# Reading a minibinder's interface with a bacterial DUF3558 protein

The starting design, a 69-residue helical minibinder, lays its third helix across a bacterial DUF3558 domain-containing protein.

Target: MRYSHATAIALTMLIAVSAQAQQTDPHKLRDMLTGDSKGSAASNPQCKLFTPTEVATYVGVPVGPGENAAGGSGCSWHDSDYEASVTVTVVPPNYFPEPKLVKGFKRLPDVGSRGWVAPDDGWSAGALVQDVAIVVGISGKTATEPSAVRLLQEVIKRRAR

Starting binder: MTREEAEKKFEEFKKKVFEAVDEGKMTSESLLKAIKEVKEVFKKYGLGRELFMFSDVVKVLLKDQDARQ

The two are predicted to dock like this:
């Protein structure tokens, strides 16, 4: 019982110290991406960007309707067996995912700010655009680097409309 | 195994993966290996979507960690 009380006090002090380091916020990003999304996929801005037919042209196989992903920060489309998928995720720019250490990571000088493409269970690509960070992923046997880059470019274009 | 037992094992799996991420021990390659090892079991018990959604979250977290290097 005493240790439970003392532990609670120590946790309070550790939380205050952690607040001073909040610009790194790895647990805040996790909480955002693992939270329950509010609303339907029909109201999800990322799901509205593409029809399943359009998504199929990027991943090379038929996919179902878009679904809320990443706590509502993104949208995903997948085949019936979860062997192939496309994801589009939009996060605040301070959480810009940039897999600099992955073999095959490449810069995309003509795609947004700090555009990149890299292998990741298929191909992933990302860029900073104005006030957001955009990350796309194409997974499955038919995933290609050019398809991930083209998908990223189209997301940027459609969001600008 | 029952669906309920599979759900408990899935929670344990997620906890282990998040711990490895927190400790800096998870890479994209080790995540893919871990997912492949458990995929057929969780799909059999109706947790394929949940596993897919979880793996996507971890992929984003790992890219964020790399960005901070």
């Amino acid at each position: 019982m005493r240790y439970s009380h003392a532990t609670a006090i120590a946790l309070t002090m550790l939380i205050a110290v952690s607040a001073q380091a909040q610009q790194t916020d790895p647990h805040k990003l996790r909480d955002m991406l693992t939270g329950d999304s509010k609303g339907s996929a029909a109201s999800n801005p990322q799901c509205k960007l593409f029809t399943p037919t359009e998504v199929a042209t990027y991943v090379g196989v038929p996919v179902g309707p878009g679904e809320n992903a990443a706590g509502g920060s993104g949208c995903s489309w997948h085949d019936s067996d979860y062997e192939a998928s496309v994801t589009v995720t939009v996060v605040p720019p301070n959480y810009f995912p940039e897999p600099k250490l992955v073999k095959g990571f490449k810069r995309l000088p003509d795609v947004g700010s700090r555009g990149w493409v890299a292998p990741d269970d298929g191909w992933s690509a990302g860029a900073l655009v104005q006030d957001v960070a955009i990350v796309v992923g194409i997974s499955g046997k038919t995933a290609t680097e050019p398809s991930a880059v083209r998908l990223l470019q189209e997301v940027i274009k459609r969001r600008a409309r | 195994m029952t669906r309920e037992e599979a759900e408990k094992k899935f929670e344990e799996f997620k906890k282990k993966v998040f711990e490895a991420v927190d400790e800096g021990k998870m890479t994209s390659e080790s995540l893919l290996k871990a997912i492949k090892e458990v995929k057929e079991v969780f799909k059999k018990y109706g947790l394929g979507r949940e596993l897919f959604m979880f793996s996507d979250v971890v992929k984003v977290l790992l890219k964020d960690q790399d960005a901070r290097q």

That helix runs over the target's strands, beside a target helix bearing Leu29, Arg30 and Leu33, and ends by the loop from Pro97 to Leu101. The binder's first helix reaches target Arg30, while its second faces acidic loops.

All structures and effects here come from computed models and interface scores, with no experiment behind them. Each variant is compared with the parent, the best design so far.

## Around the target's helix and proline loop

What happens with Asp22→Phe, in the binder's first helix?

Result: The mutation is predicted to diminish binding greatly. Asp22 forms a salt bridge with target Arg30, which phenylalanine cannot do. The variant cannot be placed reliably on the target, so the bridge's importance is an inference.

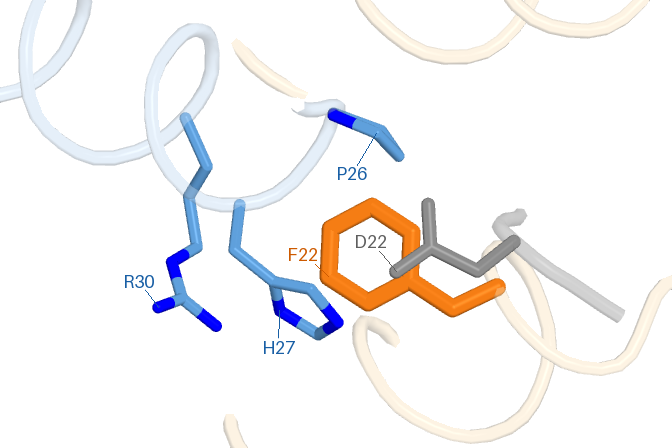
Asp22→Phe near target Pro26, His27 and Arg30, with the old side chain gray, the new one orange and target residues blue. The close-ups each come from a single predicted structure, whose polar contacts are dashed; the text counts only contacts that most of the models share.

How do Val21→Tyr in the first helix and Val60→Phe in the third fare together?

Result: Predicted affinity is higher, and this variant becomes the parent. Binder position 21 only grazes target Arg30, before and after. Val60 rests on target Leu33, whereas Phe60 also reaches Leu29, Thr89, Val91, Pro97 and Val135. Filling this largely nonpolar pocket is the likelier explanation, though the pair does not separate the two effects.

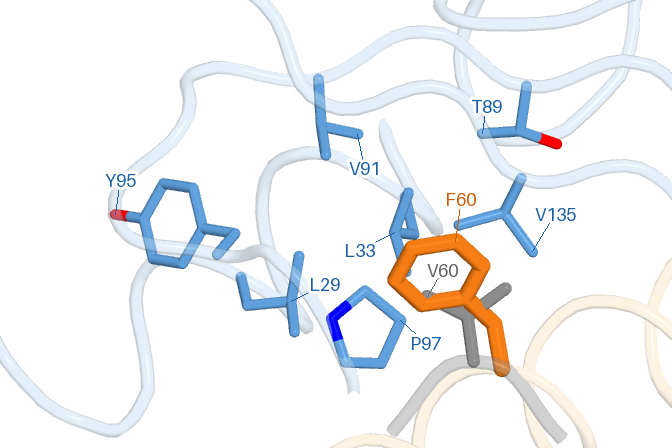
Val60→Phe among target Leu29, Leu33, Thr89, Val91, Pro97 and Val135.

What does Asp66→Gln do near the end of the third helix?

Result: It is predicted to be tolerated, with no real gain, so the parent stays. Gln66 keeps aspartate's contact with target Pro99 and adds a hydrogen bond to the Leu101 backbone. Binder Gln69 leaves Leu101, perhaps offsetting that bond.

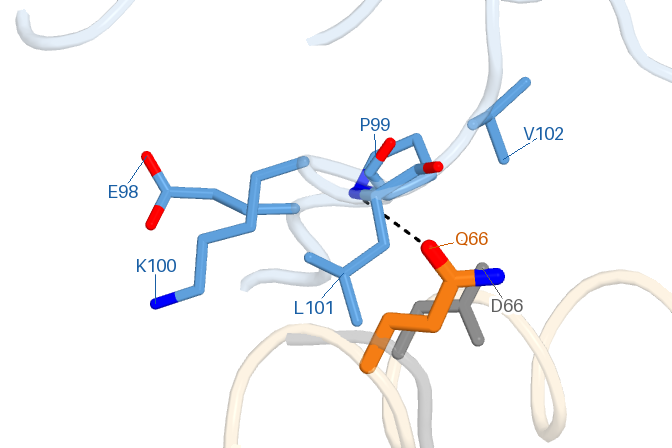
Asp66→Gln beside target Pro99, Lys100 and Leu101.

What follows from Leu61→Thr, facing the target's helix?

Result: The calculation strongly disfavors it. Leu61 lies against target Leu29 and Arg30, but threonine touches only Leu29, and binder Asp64 and Ala67 lose contacts too. A short, polar side chain probably covers this surface poorly.

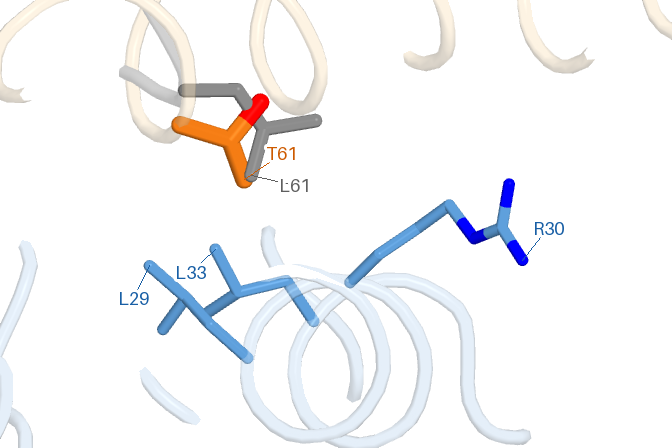
Leu61→Thr opposite target Leu29, Arg30 and Leu33.

## Along the third helix

Where does Arg49→Leu, early in the third helix, leave the design?

Result: It is far inferior by the score. Arg49 pairs with target Glu67 and leans against Tyr82. Leucine has neither the charge nor the reach, which may explain why the model finds no dependable placement for this variant.

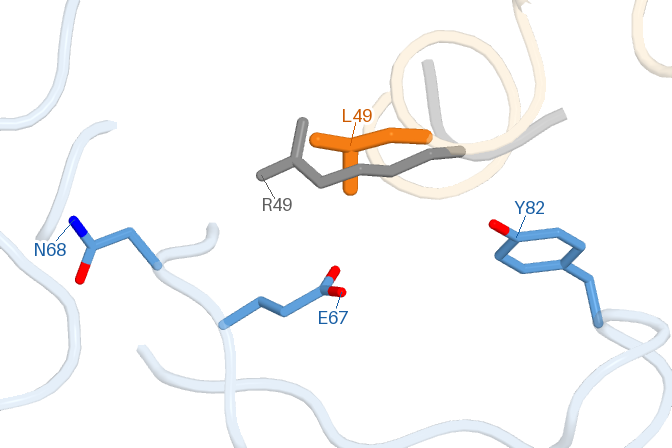
Arg49→Leu, laid onto the parent's pose, near target Glu67 and Tyr82.

How does the design respond to Lys63→Tyr?

Result: Predicted affinity is about the same, and lysine is retained. Both residues contact target Pro97, Pro99 and Trp116. Tyrosine trades the salt bridge with target Asp120 for a hydrogen bond, gives up Ser124 and makes a backbone hydrogen bond with Glu98. Binder Lys59 now pairs with Asp120, possibly compensating.

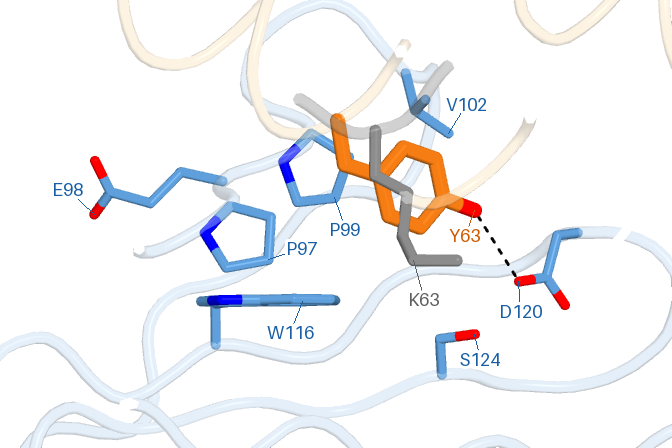
Lys63→Tyr among target Pro97, Pro99, Trp116 and Asp120.

What about Arg49→Leu combined with Asp66→Glu?

Result: The pair is predicted to be very damaging. Glu66 adds target Val102 to the existing Pro99 contact, but Leu49 only brushes target Glu67 and Tyr82, and the binder shifts. Leu49 alone also fares badly, so it is the likely cause, and glutamate's own effect remains unknown.

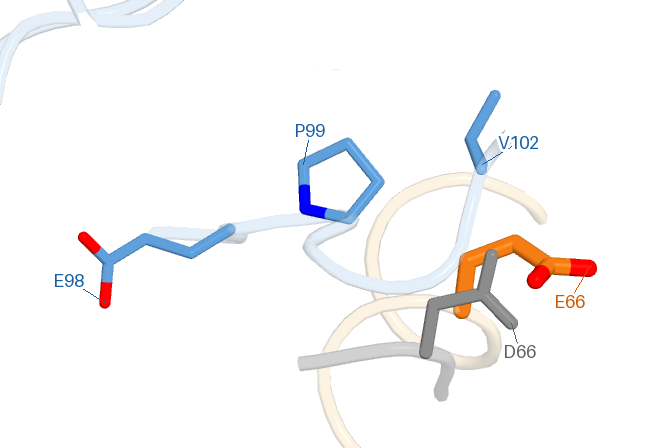
Asp66→Glu near target Glu98, Pro99 and Val102.

What comes of Asp56→Gln, over the target's strands?

Result: It is predicted to boost binding, and Gln56 is carried forward. In the parent, Asp56 simply touches target Thr87, while glutamine hydrogen-bonds to it. A longer, neutral amide may fit better here than a partly buried charge. Elsewhere, binder Lys43 gains a salt bridge with target Asp81, and binder Lys39 and Val57 meet target Tyr82 and Thr34, respectively.

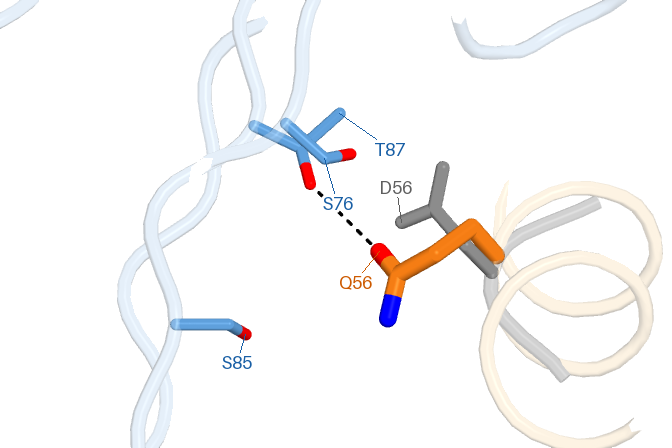
Asp56→Gln above target Ser76, Ser85 and Thr87.

What happens when Arg49→Pro and Ala67→Leu alter both ends of the helix?

Result: The variant is heavily disfavored by the calculation, and its position on the target is uncertain. Proline removes the charge that pairs with target Glu67 and may strain the helix. Leucine could crowd target Pro97 and Glu98, where the binder's Ala67 sits closely. Neither mutation is isolated, although losing Arg49 is a recurring suspect.

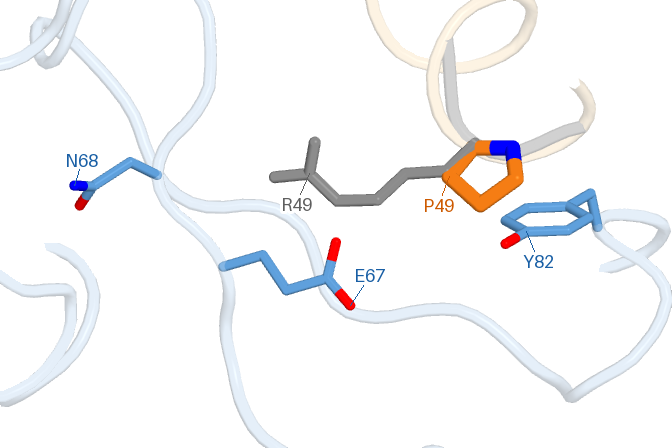
Arg49→Pro, laid onto the parent's pose, near target Glu67 and Tyr82.

## The central pocket and its surroundings

What is the effect of Phe60→Ala?

Result: Predicted affinity is much lower. The ring spans the pocket from target Leu29 to Val135, whereas alanine scarcely reaches Leu33. Binder Tyr21 is still present, which supports Phe60 as the main source of the earlier paired gain.

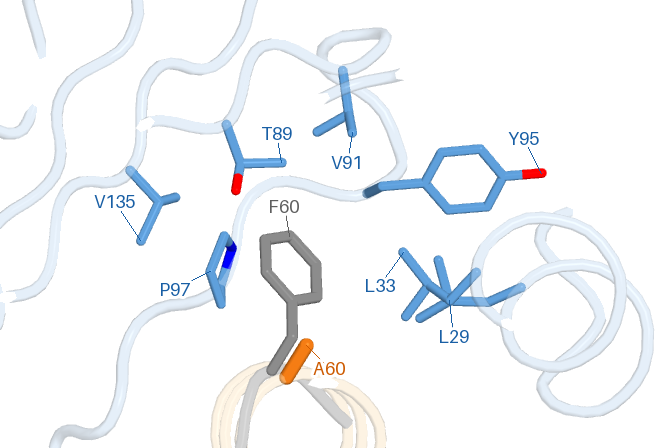
Phe60→Ala facing target Leu29, Leu33, Val91, Pro97 and Val135.

And next door, what does Lys59→Ala do?

Result: A large loss of binding is predicted. Lys59 forms a salt bridge with target Asp121 and a hydrogen bond with Ser139; alanine keeps no lasting contact. Binder Gln56 also loses its hydrogen bond to target Thr87. The long, positive side chain seems to secure this acidic edge.

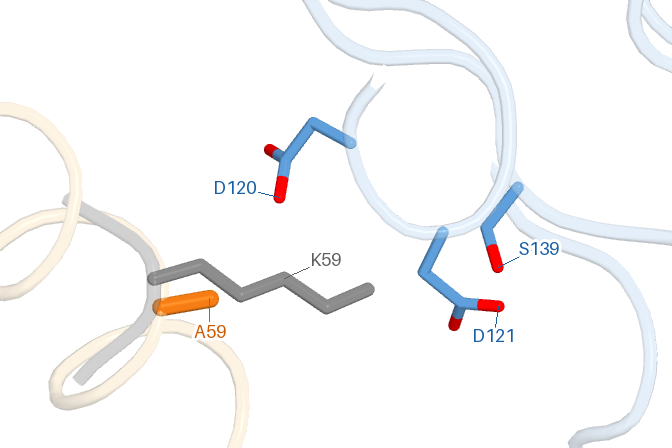
Lys59→Ala near target Asp120, Asp121 and Ser139.

How does Val57→Ala compare with the parent?

Result: The two are about level by the score, so valine stays. Val57 touches target Leu33 and Thr34, and alanine retains Leu33. The Thr34 contact apparently contributes little.

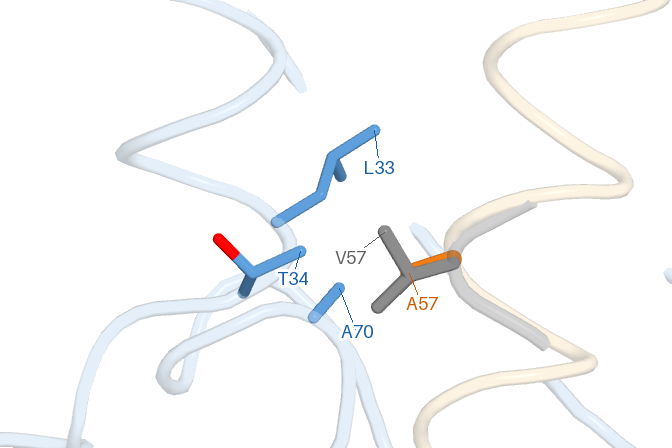
Val57→Ala beside target Leu33, Thr34 and Ala70.

What does the pocket make of Phe60→Thr?

Result: This mutation is predicted to diminish binding sharply. Of the ring's partners, threonine keeps only target Leu33, and binder Lys43 loses its bridge to target Asp81. Valine, alanine and threonine all leave most of the pocket untouched, suggesting that it needs nonpolar bulk.

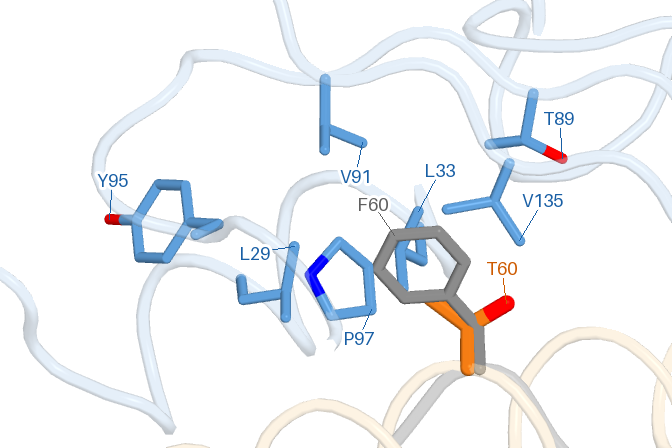
Phe60→Thr facing target Leu29, Leu33, Val91, Pro97 and Val135.

What changes with Val57→Met?

Result: Predicted affinity is lower. Methionine meets the same target residues as valine, Leu33 and Thr34, so its own contacts do not explain the drop. Binder Lys59 and Lys63 sit less snugly against target Asp121 and Asp120, so the extra length may nudge the helix.

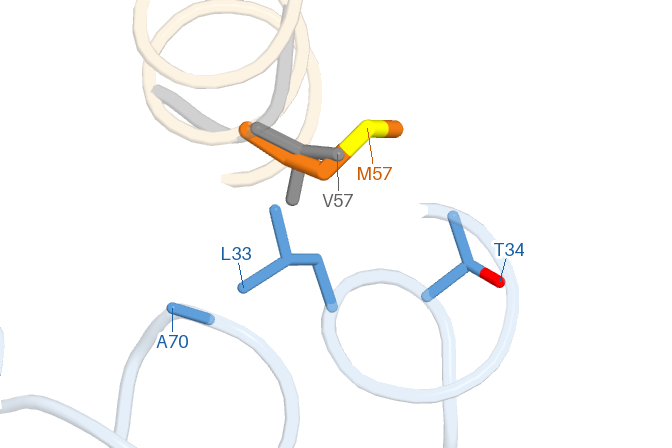
Val57→Met beside target Leu33, Thr34 and Ala70.

## The proline loop and the target's helix

How does Asp66→Asn fare at the proline loop?

Result: It is predicted to be advantageous, and the variant becomes the parent. Asn66 keeps aspartate's current contacts with target Pro99 and Leu101 and adds hydrogen bonds to the backbone of Lys100 and Leu101. Binder Ala67 also bonds to Lys100. Unlike aspartate, an amide can donate hydrogen bonds. Since glutamine brings no gain in an earlier parent, the shorter length probably matters too.

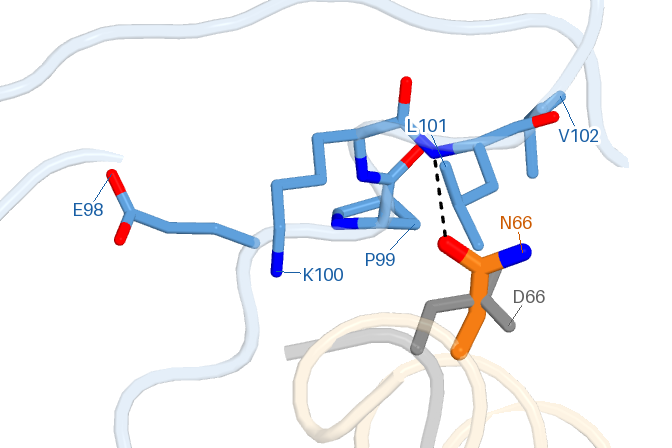
Asp66→Asn beside target Pro99, Lys100 and Leu101.

What does Leu61→Asp do opposite the target's helix?

Result: The variant is markedly inferior by the score. Aspartate gains a salt bridge with target Arg30 but abandons leucine's nonpolar contacts with Leu29, Arg30 and Leu33. Binder Asn66 also loses its side-chain hydrogen bonds to the loop. As with threonine, lost hydrophobic cover is the likely cost, and the new charge pair does not repay it.

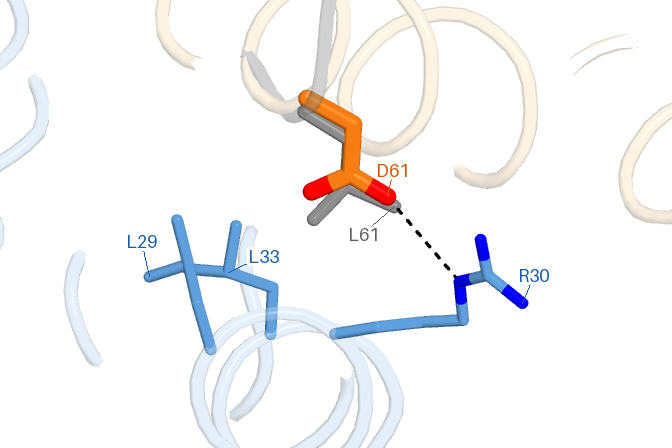
Leu61→Asp opposite target Leu29, Arg30 and Leu33.

## What this target wants from a binder

The best design carries Val21→Tyr, Asp56→Gln, Val60→Phe and Asp66→Asn. It is far superior to the start by the score, and its interface is modelled with confidence.

Final binder: MTREEAEKKFEEFKKKVFEAYDEGKMTSESLLKAIKEVKEVFKKYGLGRELFMFSQVVKFLLKDQNARQ

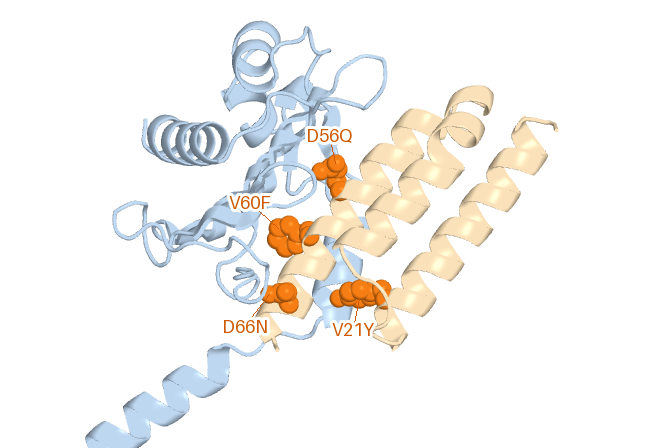
The final complex, with the target pale blue, the binder pale orange and side chains that differ from the start as orange spheres.

The predictions favor a hydrophobic center: a large ring at binder position 60, in the pocket lined by target Leu29, Leu33, Val91, Pro97 and Val135, and leucine at 61 against the target's helix. Around it they favor complementary charges, with binder Asp22, Arg49 and Lys59 facing target Arg30, Glu67 and Asp121, respectively. Neutral amides are preferred to aspartate at binder positions 56 and 66: glutamine for target Thr87, and asparagine for the backbone of target Lys100 and Leu101.

Binder position 63 accepts lysine or tyrosine, and 57 accepts valine or alanine. Tyr21 has no demonstrated benefit of its own, and binder Phe52 and Met53 lie on the target's strands but remain untested.

The calculations argue against small or polar residues at binder positions 60 and 61, methionine at 57, and nonpolar replacements for the charges at 22, 49 and 59.